# Mutating a nanobody against a DUF4186 domain-containing protein

The target is a bacterial DUF4186 domain-containing protein.

Target sequence: MRNLDDIFKALSKSAFRSKFHLKGKDLDYLRSKSLPVILVHAQDFIAERLAPAVLENDGKQTPFRGHPVFVAQHATACCCRGCLQKWHYIAKGRALTPAEEAYIVAVLERWLLEETKKLP

Starting nanobody, numbered sequentially along the chain: QLQLQESGPGLVKPSETLSLTCTVSGGSISSDKSFWSWIRQPPGKGLEWIGHIYGGDYTDYNPSLENRVTISVDTSKNQFSLKLSSVTAADTAVYYCARGPGVDASADGYDYRGQGTLVTVSS

Predicted structure:
């Protein structure tokens, strides 16, 4: 797990990660539901799709579209266990701890907050 | 145990609207944590994601189909439906309803899937 200021600084240097933004249906949905509700969705997605020790998806745990949290996961490199290991220093090959799940949600929260601040 | 069952006409005329219903049993479709999806497999081809609805109110569709697709939920009947307008022979496929947000052909995003129903588009 990393300091949030450090990981966001590192993410800002990635052209690939920097191209993801909330817009269209994803932005409208976040606005209509509110961030607290979207973060409850995020907690469930992390617990169901990333946390298990054994995942069948071979690095394809997060779709590229279909929910604003999926966009945030790709933007912050929280999209698969390989990315969590490379970017967030969270080892793969075991279940995530509750502390690691909370850390990932905090990373997603910060990105989602910054995206909504850029908008009127 | 959650079960999904497709229903609807097996034959649709060109230019008409394909309409299918998925009945969900053993669980509630109104869960705000669930993605309810339609996928199809044309004869001799791979699976194609059509679209999904999340939380009863968030829809996302395959860009190649989005002009012709509507996915909706009837919570009182515990059902979700697909309407695909202006069909052609290219829309002939086995149609499946599923739970999960799998948006690519290699994704294991579906934990439950119906048995499938063949829809033929023919004059």
């Amino acid at each position: 797990m990393r300091n949030l200021d450090d990981i966001f600084k590192a993410l800002s240097k990635s052209a690939f990660r920097s191209k993801f933004h909330l817009k269209g249906k994803d932005l409208d949905y976040l606005r209509s539901k509110s961030l607290p509700v979207i973060l409850v969705h995020a907690q469930d997605f992390i617990a169901e799709r990333l946390a298990p020790a054994v995942l069948e998806n071979d690095g394809k745990q997060t779709p590229f579209r279909g929910h604003p949290v999926f966009v945030a996961q790709h933007a912050t490199a929280c999209c698969c266990r390989g990315c969590l290991q490379k970017w967030h220093y969270i080892a793969k090959g075991r279940a995530l701890t509750p502390a690691e799940e909370a850390y990932i949600v905090a990373v997603l929260e910060r990105w989602l907050l910054e995206e909504t601040k850029k908008l009127p | 145990q959650l079960q999904l069952q497709e229903s609807g006409p097996g034959l649709v005329k060109p230019s008409e609207t394909l309409s299918l219903t998925c009945t969900v049993s053993g669980g509630s479709i109104s869960s705000d944590k669930s993605f309810w999806s339609w996928i199809r497999q044309p004869p001799g081809k791979g699976l194609e994601w059509i679209g999904h609805i999340y939380g009863g109110d968030y829809t996302d569709y395959n860009p190649s189909l989005e002009n012709r697709v509507t996915i909706s939920v009837d919570t009182s009947k515990n059902q979700f439906s697909l309407k695909l307008s202006s069909v052609t022979a290219a829309d002939t496929a086995v149609y499946y309803c599923a739970r999960g947000p799998g948006v690519d052909a290699s994704a294991d995003g579906y934990d439950y899937r119906g048995q499938g129903t063949l829809v033929t588009v023919s004059s």

All structures and changes in binding described here are computed predictions, not measurements.

## Tyr110Phe

What happens when the starting binder, the first reference, receives Tyr110Phe in CDR3?

The mutation is predicted to be harmless, with no gain either. Neither ring keeps a steady contact with the target, so the hydroxyl appears to have no job at the interface. The reference keeps Tyr110.

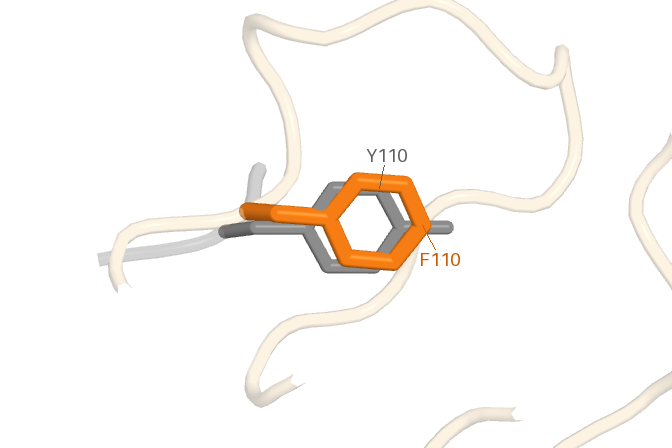
Tyr110Phe, with the old side chain gray and the new one orange; target residues, blue in close-ups, are too distant to appear here. Dashes in these pictures mark polar contacts in a single prediction; some don't hold up in repeat predictions, and the text doesn't count them.

## Tyr54Leu, Asp57Asn and Ser106Asp

How does the binder fare with Tyr54Leu and Asp57Asn in CDR2, plus Ser106Asp in CDR3?

It is predicted to bind far worse. In the reference, Tyr54 rests against the target's His41, Phe45 and His67, Asp57 forms a salt bridge with target Lys33, and Ser106 has no lasting partner. The mutant cannot be placed reliably, but losing the ring, the negative charge or both is a plausible cause.

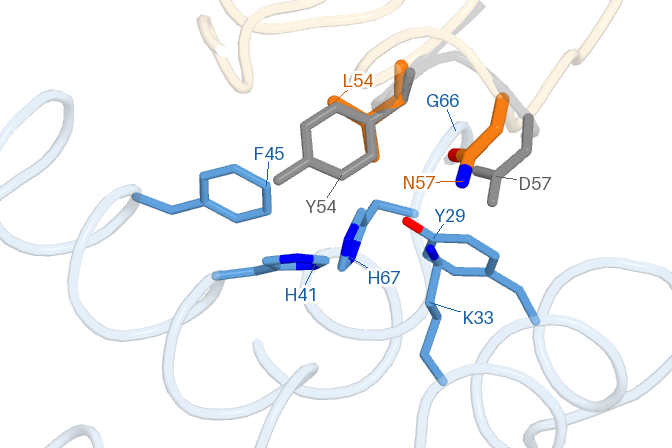
Tyr54Leu and Asp57Asn laid onto the reference pose, near target Lys33, His41, Phe45 and His67.

## Lys33Asn, Phe35His and Tyr58Phe

What do Lys33Asn and Phe35His in CDR1 do alongside Tyr58Phe in CDR2?

The modelled interaction gets much weaker. The binder's Lys33 ordinarily pairs with target Asp44, and Phe35 sits against target Phe45, His67 and Phe70. Tyr58 lies on target Lys25, Tyr29 and Gly66 and hydrogen-bonds to Asp26. The mutant, whose position is uncertain, gives up a charge, a nonpolar ring and a hydroxyl, and any of these could matter.

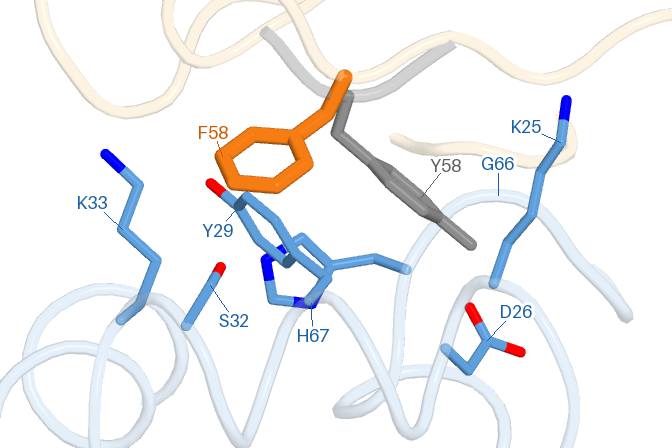
Tyr58Phe laid onto the reference pose, near target Lys25, Asp26, Tyr29 and Gly66.

## Asp108Gly

What is the effect of Asp108Gly in CDR3?

This mutant is predicted to bind better and becomes the reference. Asp108 only grazes the target's Asn57, whereas Gly108 hydrogen-bonds to it through the backbone. Glycine's flexibility may help the loop settle there, and the acidic side chain was apparently contributing little.

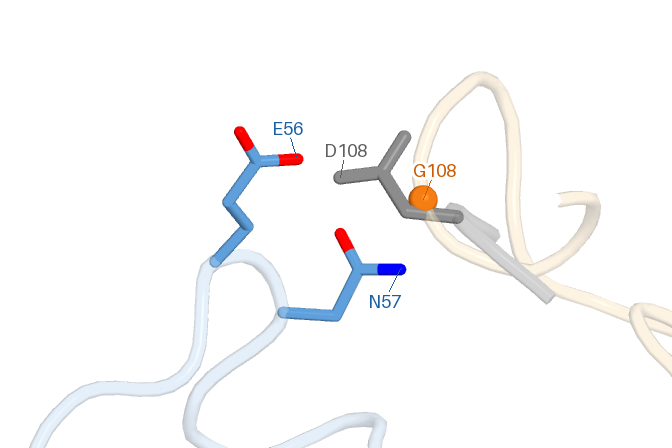
Asp108Gly beside target Glu56 and Asn57.

## Gly55Asp, Gly108Asp and Gly109Phe

What follows from Gly55Asp in CDR2 with Gly108Asp and Gly109Phe in CDR3?

The combination is computed to be unfavorable. Asp55 gains a salt bridge to target Lys33, and Asp108 retains the backbone bond to target Asn57. Where Gly109 merely brushed Asn57, Phe109 lies along the target's Lys60, Gln61, Thr62 and Pro63. These contacts do not explain the loss, though replacing glycines might strain the loops.

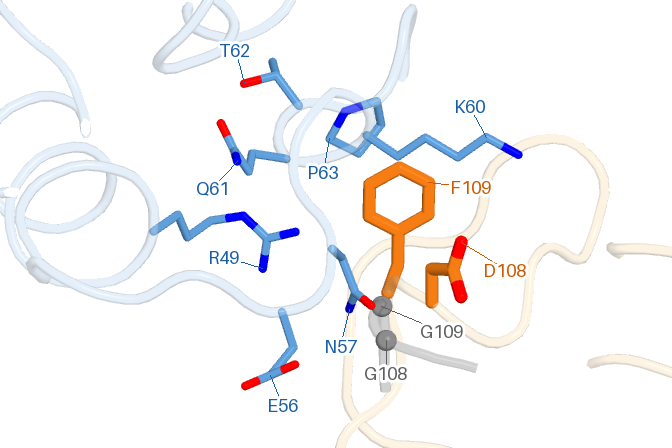
Gly109Phe and Gly108Asp near target Asn57, Lys60, Gln61, Thr62 and Pro63.

## Ala105Pro, Gly108Asp and Gly109Tyr

How does CDR3 respond to Ala105Pro, Gly108Asp and Gly109Tyr?

The mutant is predicted to bind more weakly. Tyr109 meets the target's Lys60, Thr62 and Pro63 and hydrogen-bonds to the Thr62 backbone, but Asp108 loses the bond to target Asn57. Position 105 remains unengaged. This mutant and the previous one both give up Gly108, which may be their shared cost.

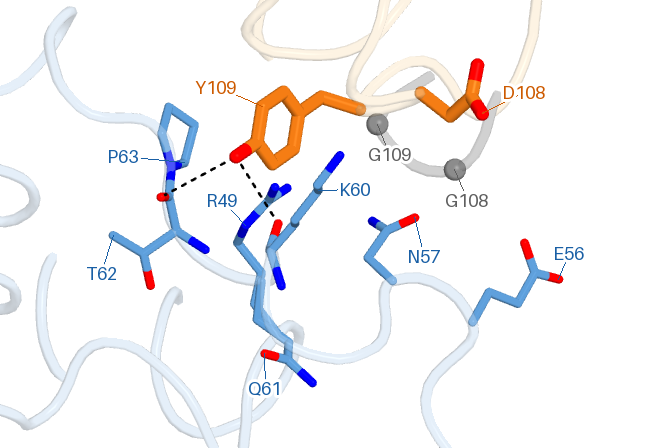
Gly109Tyr and Gly108Asp near target Asn57, Lys60, Thr62 and Pro63.

## Tyr54Asn, Tyr58Asn and Tyr61Arg

What if CDR2 takes Tyr54Asn, Tyr58Asn and Tyr61Arg?

The set is predicted to be harmful, and no dependable pose emerges. In the reference, Tyr61 bonds to target Arg65 through its backbone, which arginine could in principle also do. The likelier problem is that the small asparagines cannot cover the target surfaces held by the rings, around Phe45 for Tyr54 and Tyr29 for Tyr58.

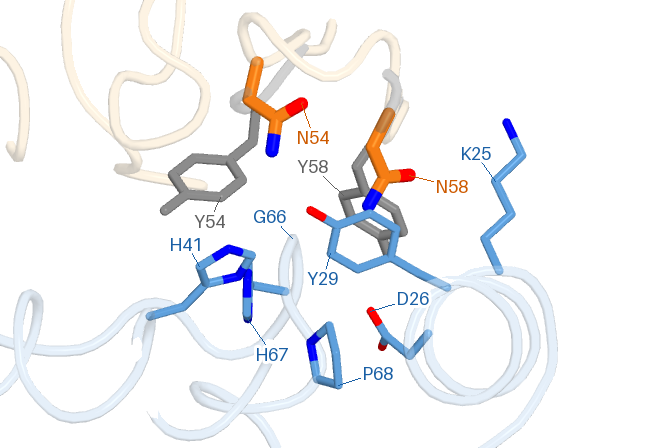
Tyr58Asn and Tyr54Asn laid onto the reference pose, near target Asp26, Tyr29, His41 and His67.

## Asp60Tyr, Val103Asn and Ala105Pro

What comes of Asp60Tyr in CDR2 together with Val103Asn and Ala105Pro in CDR3?

The modelled interaction gets stronger, and all three enter the reference. Asp60 had a salt bridge to target Arg65 and a hydrogen bond to the Gly66 backbone. Tyr60 instead rests against both residues and reaches target Lys25, to which the binder's Tyr58 and Thr59 gain hydrogen bonds as Tyr58 leaves Gly66.

Val103 touched target Pro63 and Arg65, while Asn103 stays against Arg65 and bonds to its backbone. Pro105 has no steady partner. A closer fit around Lys25 may outweigh the lost salt bridge, but no single mutation can be credited.

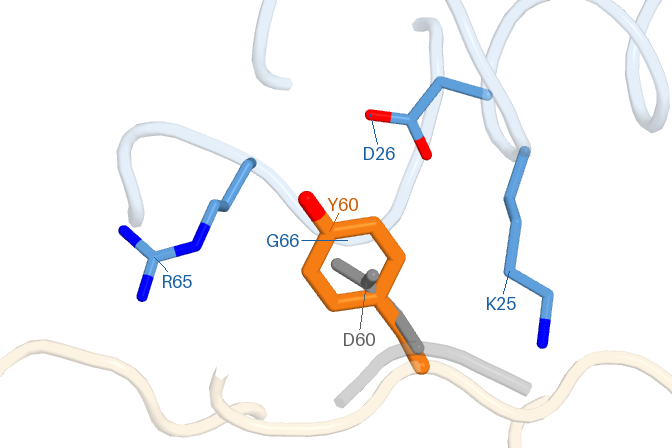
Asp60Tyr among target Lys25, Asp26, Arg65 and Gly66.

## Asp32Asn, Gly109Phe and Tyr110Phe

Where does Asp32Asn in CDR1, with Gly109Phe and Tyr110Phe in CDR3, leave the binder?

It is predicted to bind more tightly and becomes the reference. Gly109 hardly reached the target's Arg49 and Asn57, whereas Phe109 presses against Asn57 and Gln61. The binder's Asp104 also gains a salt bridge to target Arg65. Positions 32 and 110 make no stable contact before or after, so the new ring, now beside Gly108, is the likeliest contributor, although it is not tested alone.

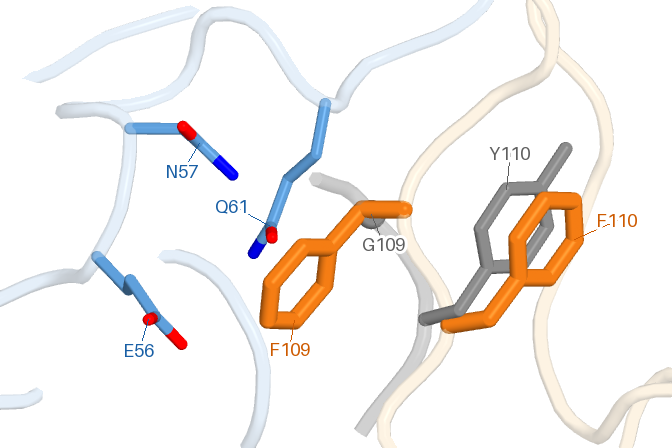
Gly109Phe and Tyr110Phe with target Glu56, Asn57 and Gln61.

## Tyr58Asp

What does Tyr58Asp in CDR2 do on its own?

The mutant is predicted to bind far more weakly. Tyr58 lies against the target's Lys25 and Tyr29 and hydrogen-bonds to Lys25 and Asp26. Aspartate keeps only the Tyr29 contact, the binder shifts, and its Thr59 and Tyr60 lose contacts with Lys25. The tyrosine seems to anchor this stretch, and a negative charge near target Asp26 may add repulsion.

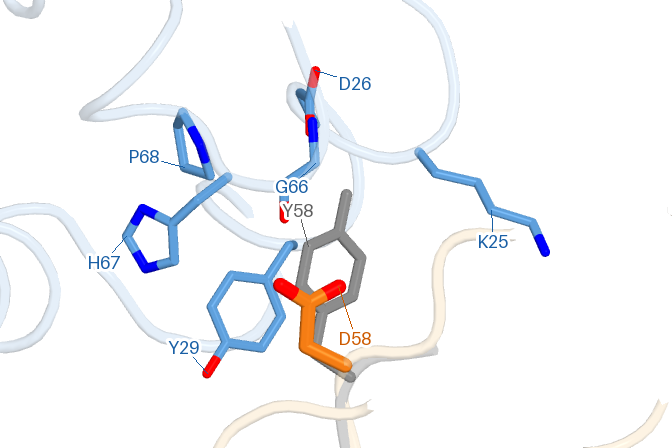
Tyr58Asp near target Lys25, Asp26 and Tyr29.

## Asn103Gly

How does Asn103Gly in CDR3 compare with the reference?

It is computed to be unfavorable. In this reference Asn103 only skims target Pro63 and Phe64, and glycine likewise skims Pro63 and Arg65. The losses lie nearby: binder Pro101 parts from target Arg49 and Phe70, and Asp104 loses its salt bridge to Arg65. Glycine here may leave the loop too loose to hold those neighbors in place.

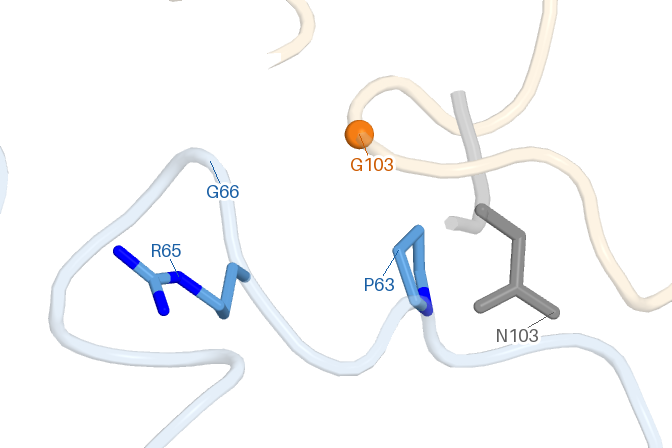
Asn103Gly, with the old binder laid onto the new pose, near target Pro63, Arg65 and Gly66.

## Phe35Tyr, Tyr58Met and Phe109Glu

What results from Phe35Tyr, Tyr58Met and Phe109Glu, one in each CDR?

The mutant is predicted to bind much worse and has no trustworthy pose. Tyr35 would push a hydroxyl toward the target's Phe45, His67 and Phe70. Met58 lacks the ring and hydroxyl that suit target Tyr29 and Asp26, and Glu109 puts a charge where a ring met target Asn57 and Gln61. Their shares of the loss cannot be separated.

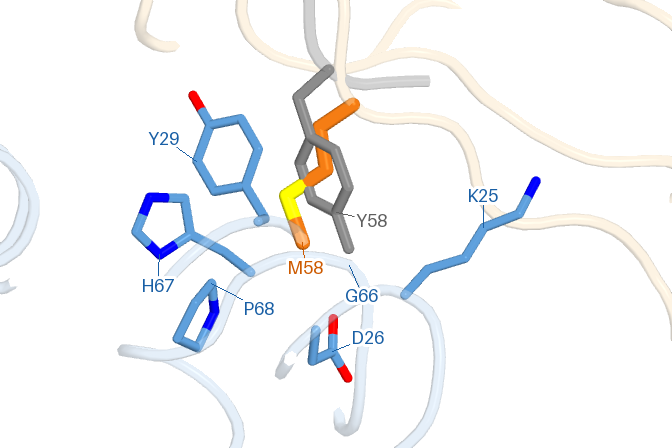
Tyr58Met near target Lys25, Asp26 and Tyr29.

## Asp57Asn, Tyr58Arg and Tyr60Phe

How do Asp57Asn, Tyr58Arg and Tyr60Phe play out in CDR2?

They are predicted to be very harmful, and the binder sits differently. Its Asn57 loses the salt bridge that aspartate made with target Lys33. Arg58 leaves the target's Lys25, Asp26 and Tyr29 to pair with Asp44, while Phe60 moves from Lys25, Arg65 and Gly66 to His41, Phe45 and His67. These new partners served the binder's Lys33 and Tyr54 in the reference, so they probably represent displacement rather than gain.

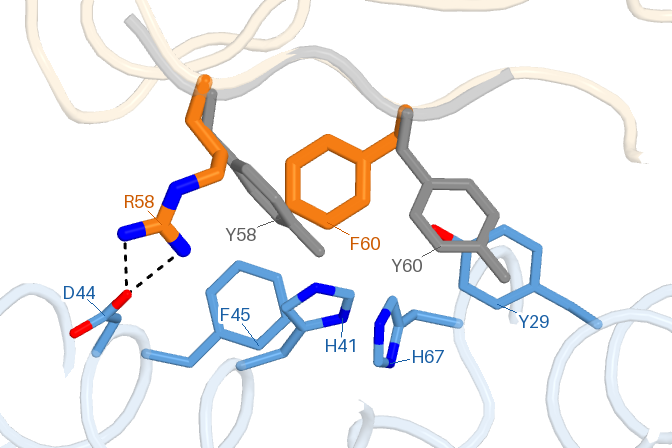
Tyr58Arg and Tyr60Phe, with the old binder laid onto the new pose, near target His41, Asp44, Phe45 and His67.

## Tyr54His, Tyr58Gln and Tyr60Gln

What about Tyr54His, Tyr58Gln and Tyr60Gln in the same loop?

The modelled interaction becomes far weaker, with no clear placement of the binder. The replacements can all form hydrogen bonds, but they offer less flat surface than tyrosine. That probably matters where Tyr54 meets target Phe45, Tyr58 meets target Tyr29, and Tyr60 meets target Lys25 and Arg65.

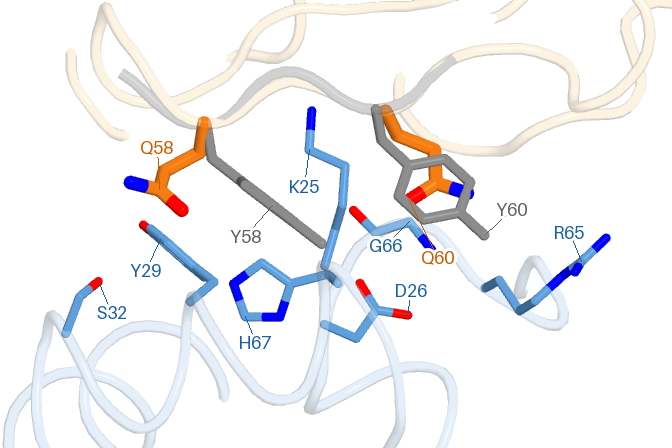
Tyr60Gln and Tyr58Gln laid onto the reference pose, near target Lys25, Asp26, Tyr29 and Arg65.

## Phe35Trp, Tyr58Phe and Asn103Trp

How does a mutant carrying Phe35Trp, Tyr58Phe and Asn103Trp perform?

The set is computed to be highly unfavorable, and its pose is unresolved. Tryptophan may be too bulky at position 35, against target Phe45 and Phe70, or at position 103, near target Pro63. Phe58 keeps a ring but has no hydroxyl to offer target Asp26. Which change dominates is unknown.

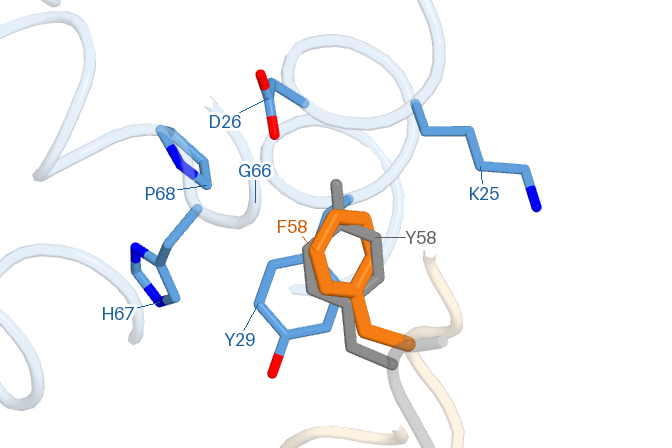
Tyr58Phe near target Lys25, Asp26 and Tyr29.

## Phe35Asn

What happens with Phe35Asn alone in CDR1?

The mutant is predicted to bind far worse. Phe35 nestles against the target's Phe45, His67 and Phe70, while asparagine scarcely reaches Phe45, Gly66 and Phe70. Binder Lys33 loses its salt bridge to target Asp44, and Tyr58 and Tyr60 lose contacts with target Lys25, although Tyr58 picks up Gly66 and His67. Filling this aromatic patch appears to steady the wider interface.

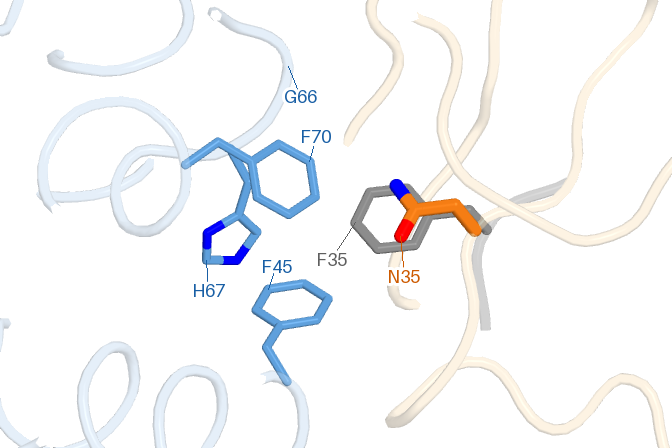
Phe35Asn facing target Phe45, Gly66, His67 and Phe70.

## Pro101Lys

What does Pro101Lys change in CDR3?

The modelled interaction gets much weaker. Pro101 fits against the target's Arg49, Pro63 and Phe70, whereas lysine makes only a backbone hydrogen bond to Arg49. The salt bridges from binder Lys33 and Asp104 also disappear. A compact, rigid ring probably suits this spot better than a long, positive side chain beside an arginine.

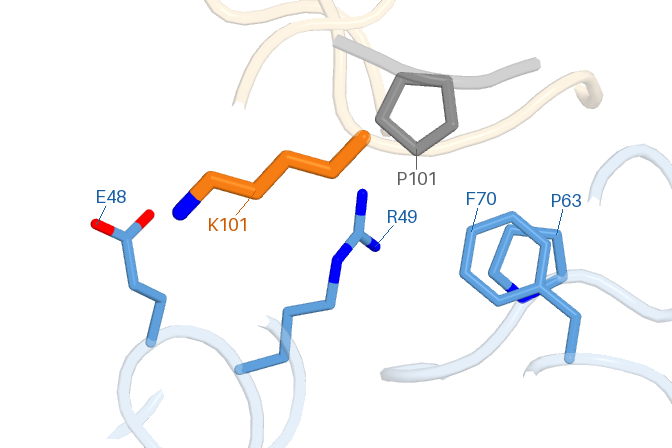
Pro101Lys near target Glu48, Arg49, Pro63 and Phe70.

## The resulting design

The best design carries Asp32Asn, Asp60Tyr, Val103Asn, Ala105Pro, Asp108Gly, Gly109Phe and Tyr110Phe. It is predicted to bind far better than the starting nanobody, with moderate confidence in the modelled interface.

Final sequence: QLQLQESGPGLVKPSETLSLTCTVSGGSISSNKSFWSWIRQPPGKGLEWIGHIYGGDYTYYNPSLENRVTISVDTSKNQFSLKLSSVTAADTAVYYCARGPGNDPSAGFFDYRGQGTLVTVSS

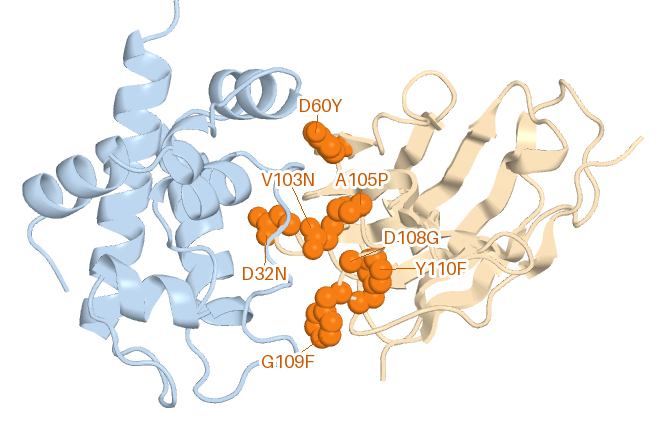
The final complex, with the target pale blue, the binder pale orange and the side chains that differ from the start as orange spheres.

## What does this target want from a binder?

The predictions favor an aromatic core. Binder Phe35 covers the target's Phe45, His67 and Phe70, Tyr58 brings a ring and hydrogen bonds to target Lys25, Asp26 and Tyr29, and compact Pro101 fits beside target Arg49 and Pro63. Single mutations support each of these, while the case for rings at positions 54, 60 and 109 rests on combined changes.

Around that core, the favored design pairs binder Lys33 with target Asp44, binder Asp57 with target Lys33, and binder Asp104 with target Arg65. Glycine is preferred to aspartate at position 108, but asparagine to glycine at 103.

The predictions argue against small polar residues in place of the core rings, lysine at 101 and replacing Tyr58, since every mutant lacking it fares worse. They also caution against judging a mutant by its new contacts alone, which can accompany weaker predicted binding.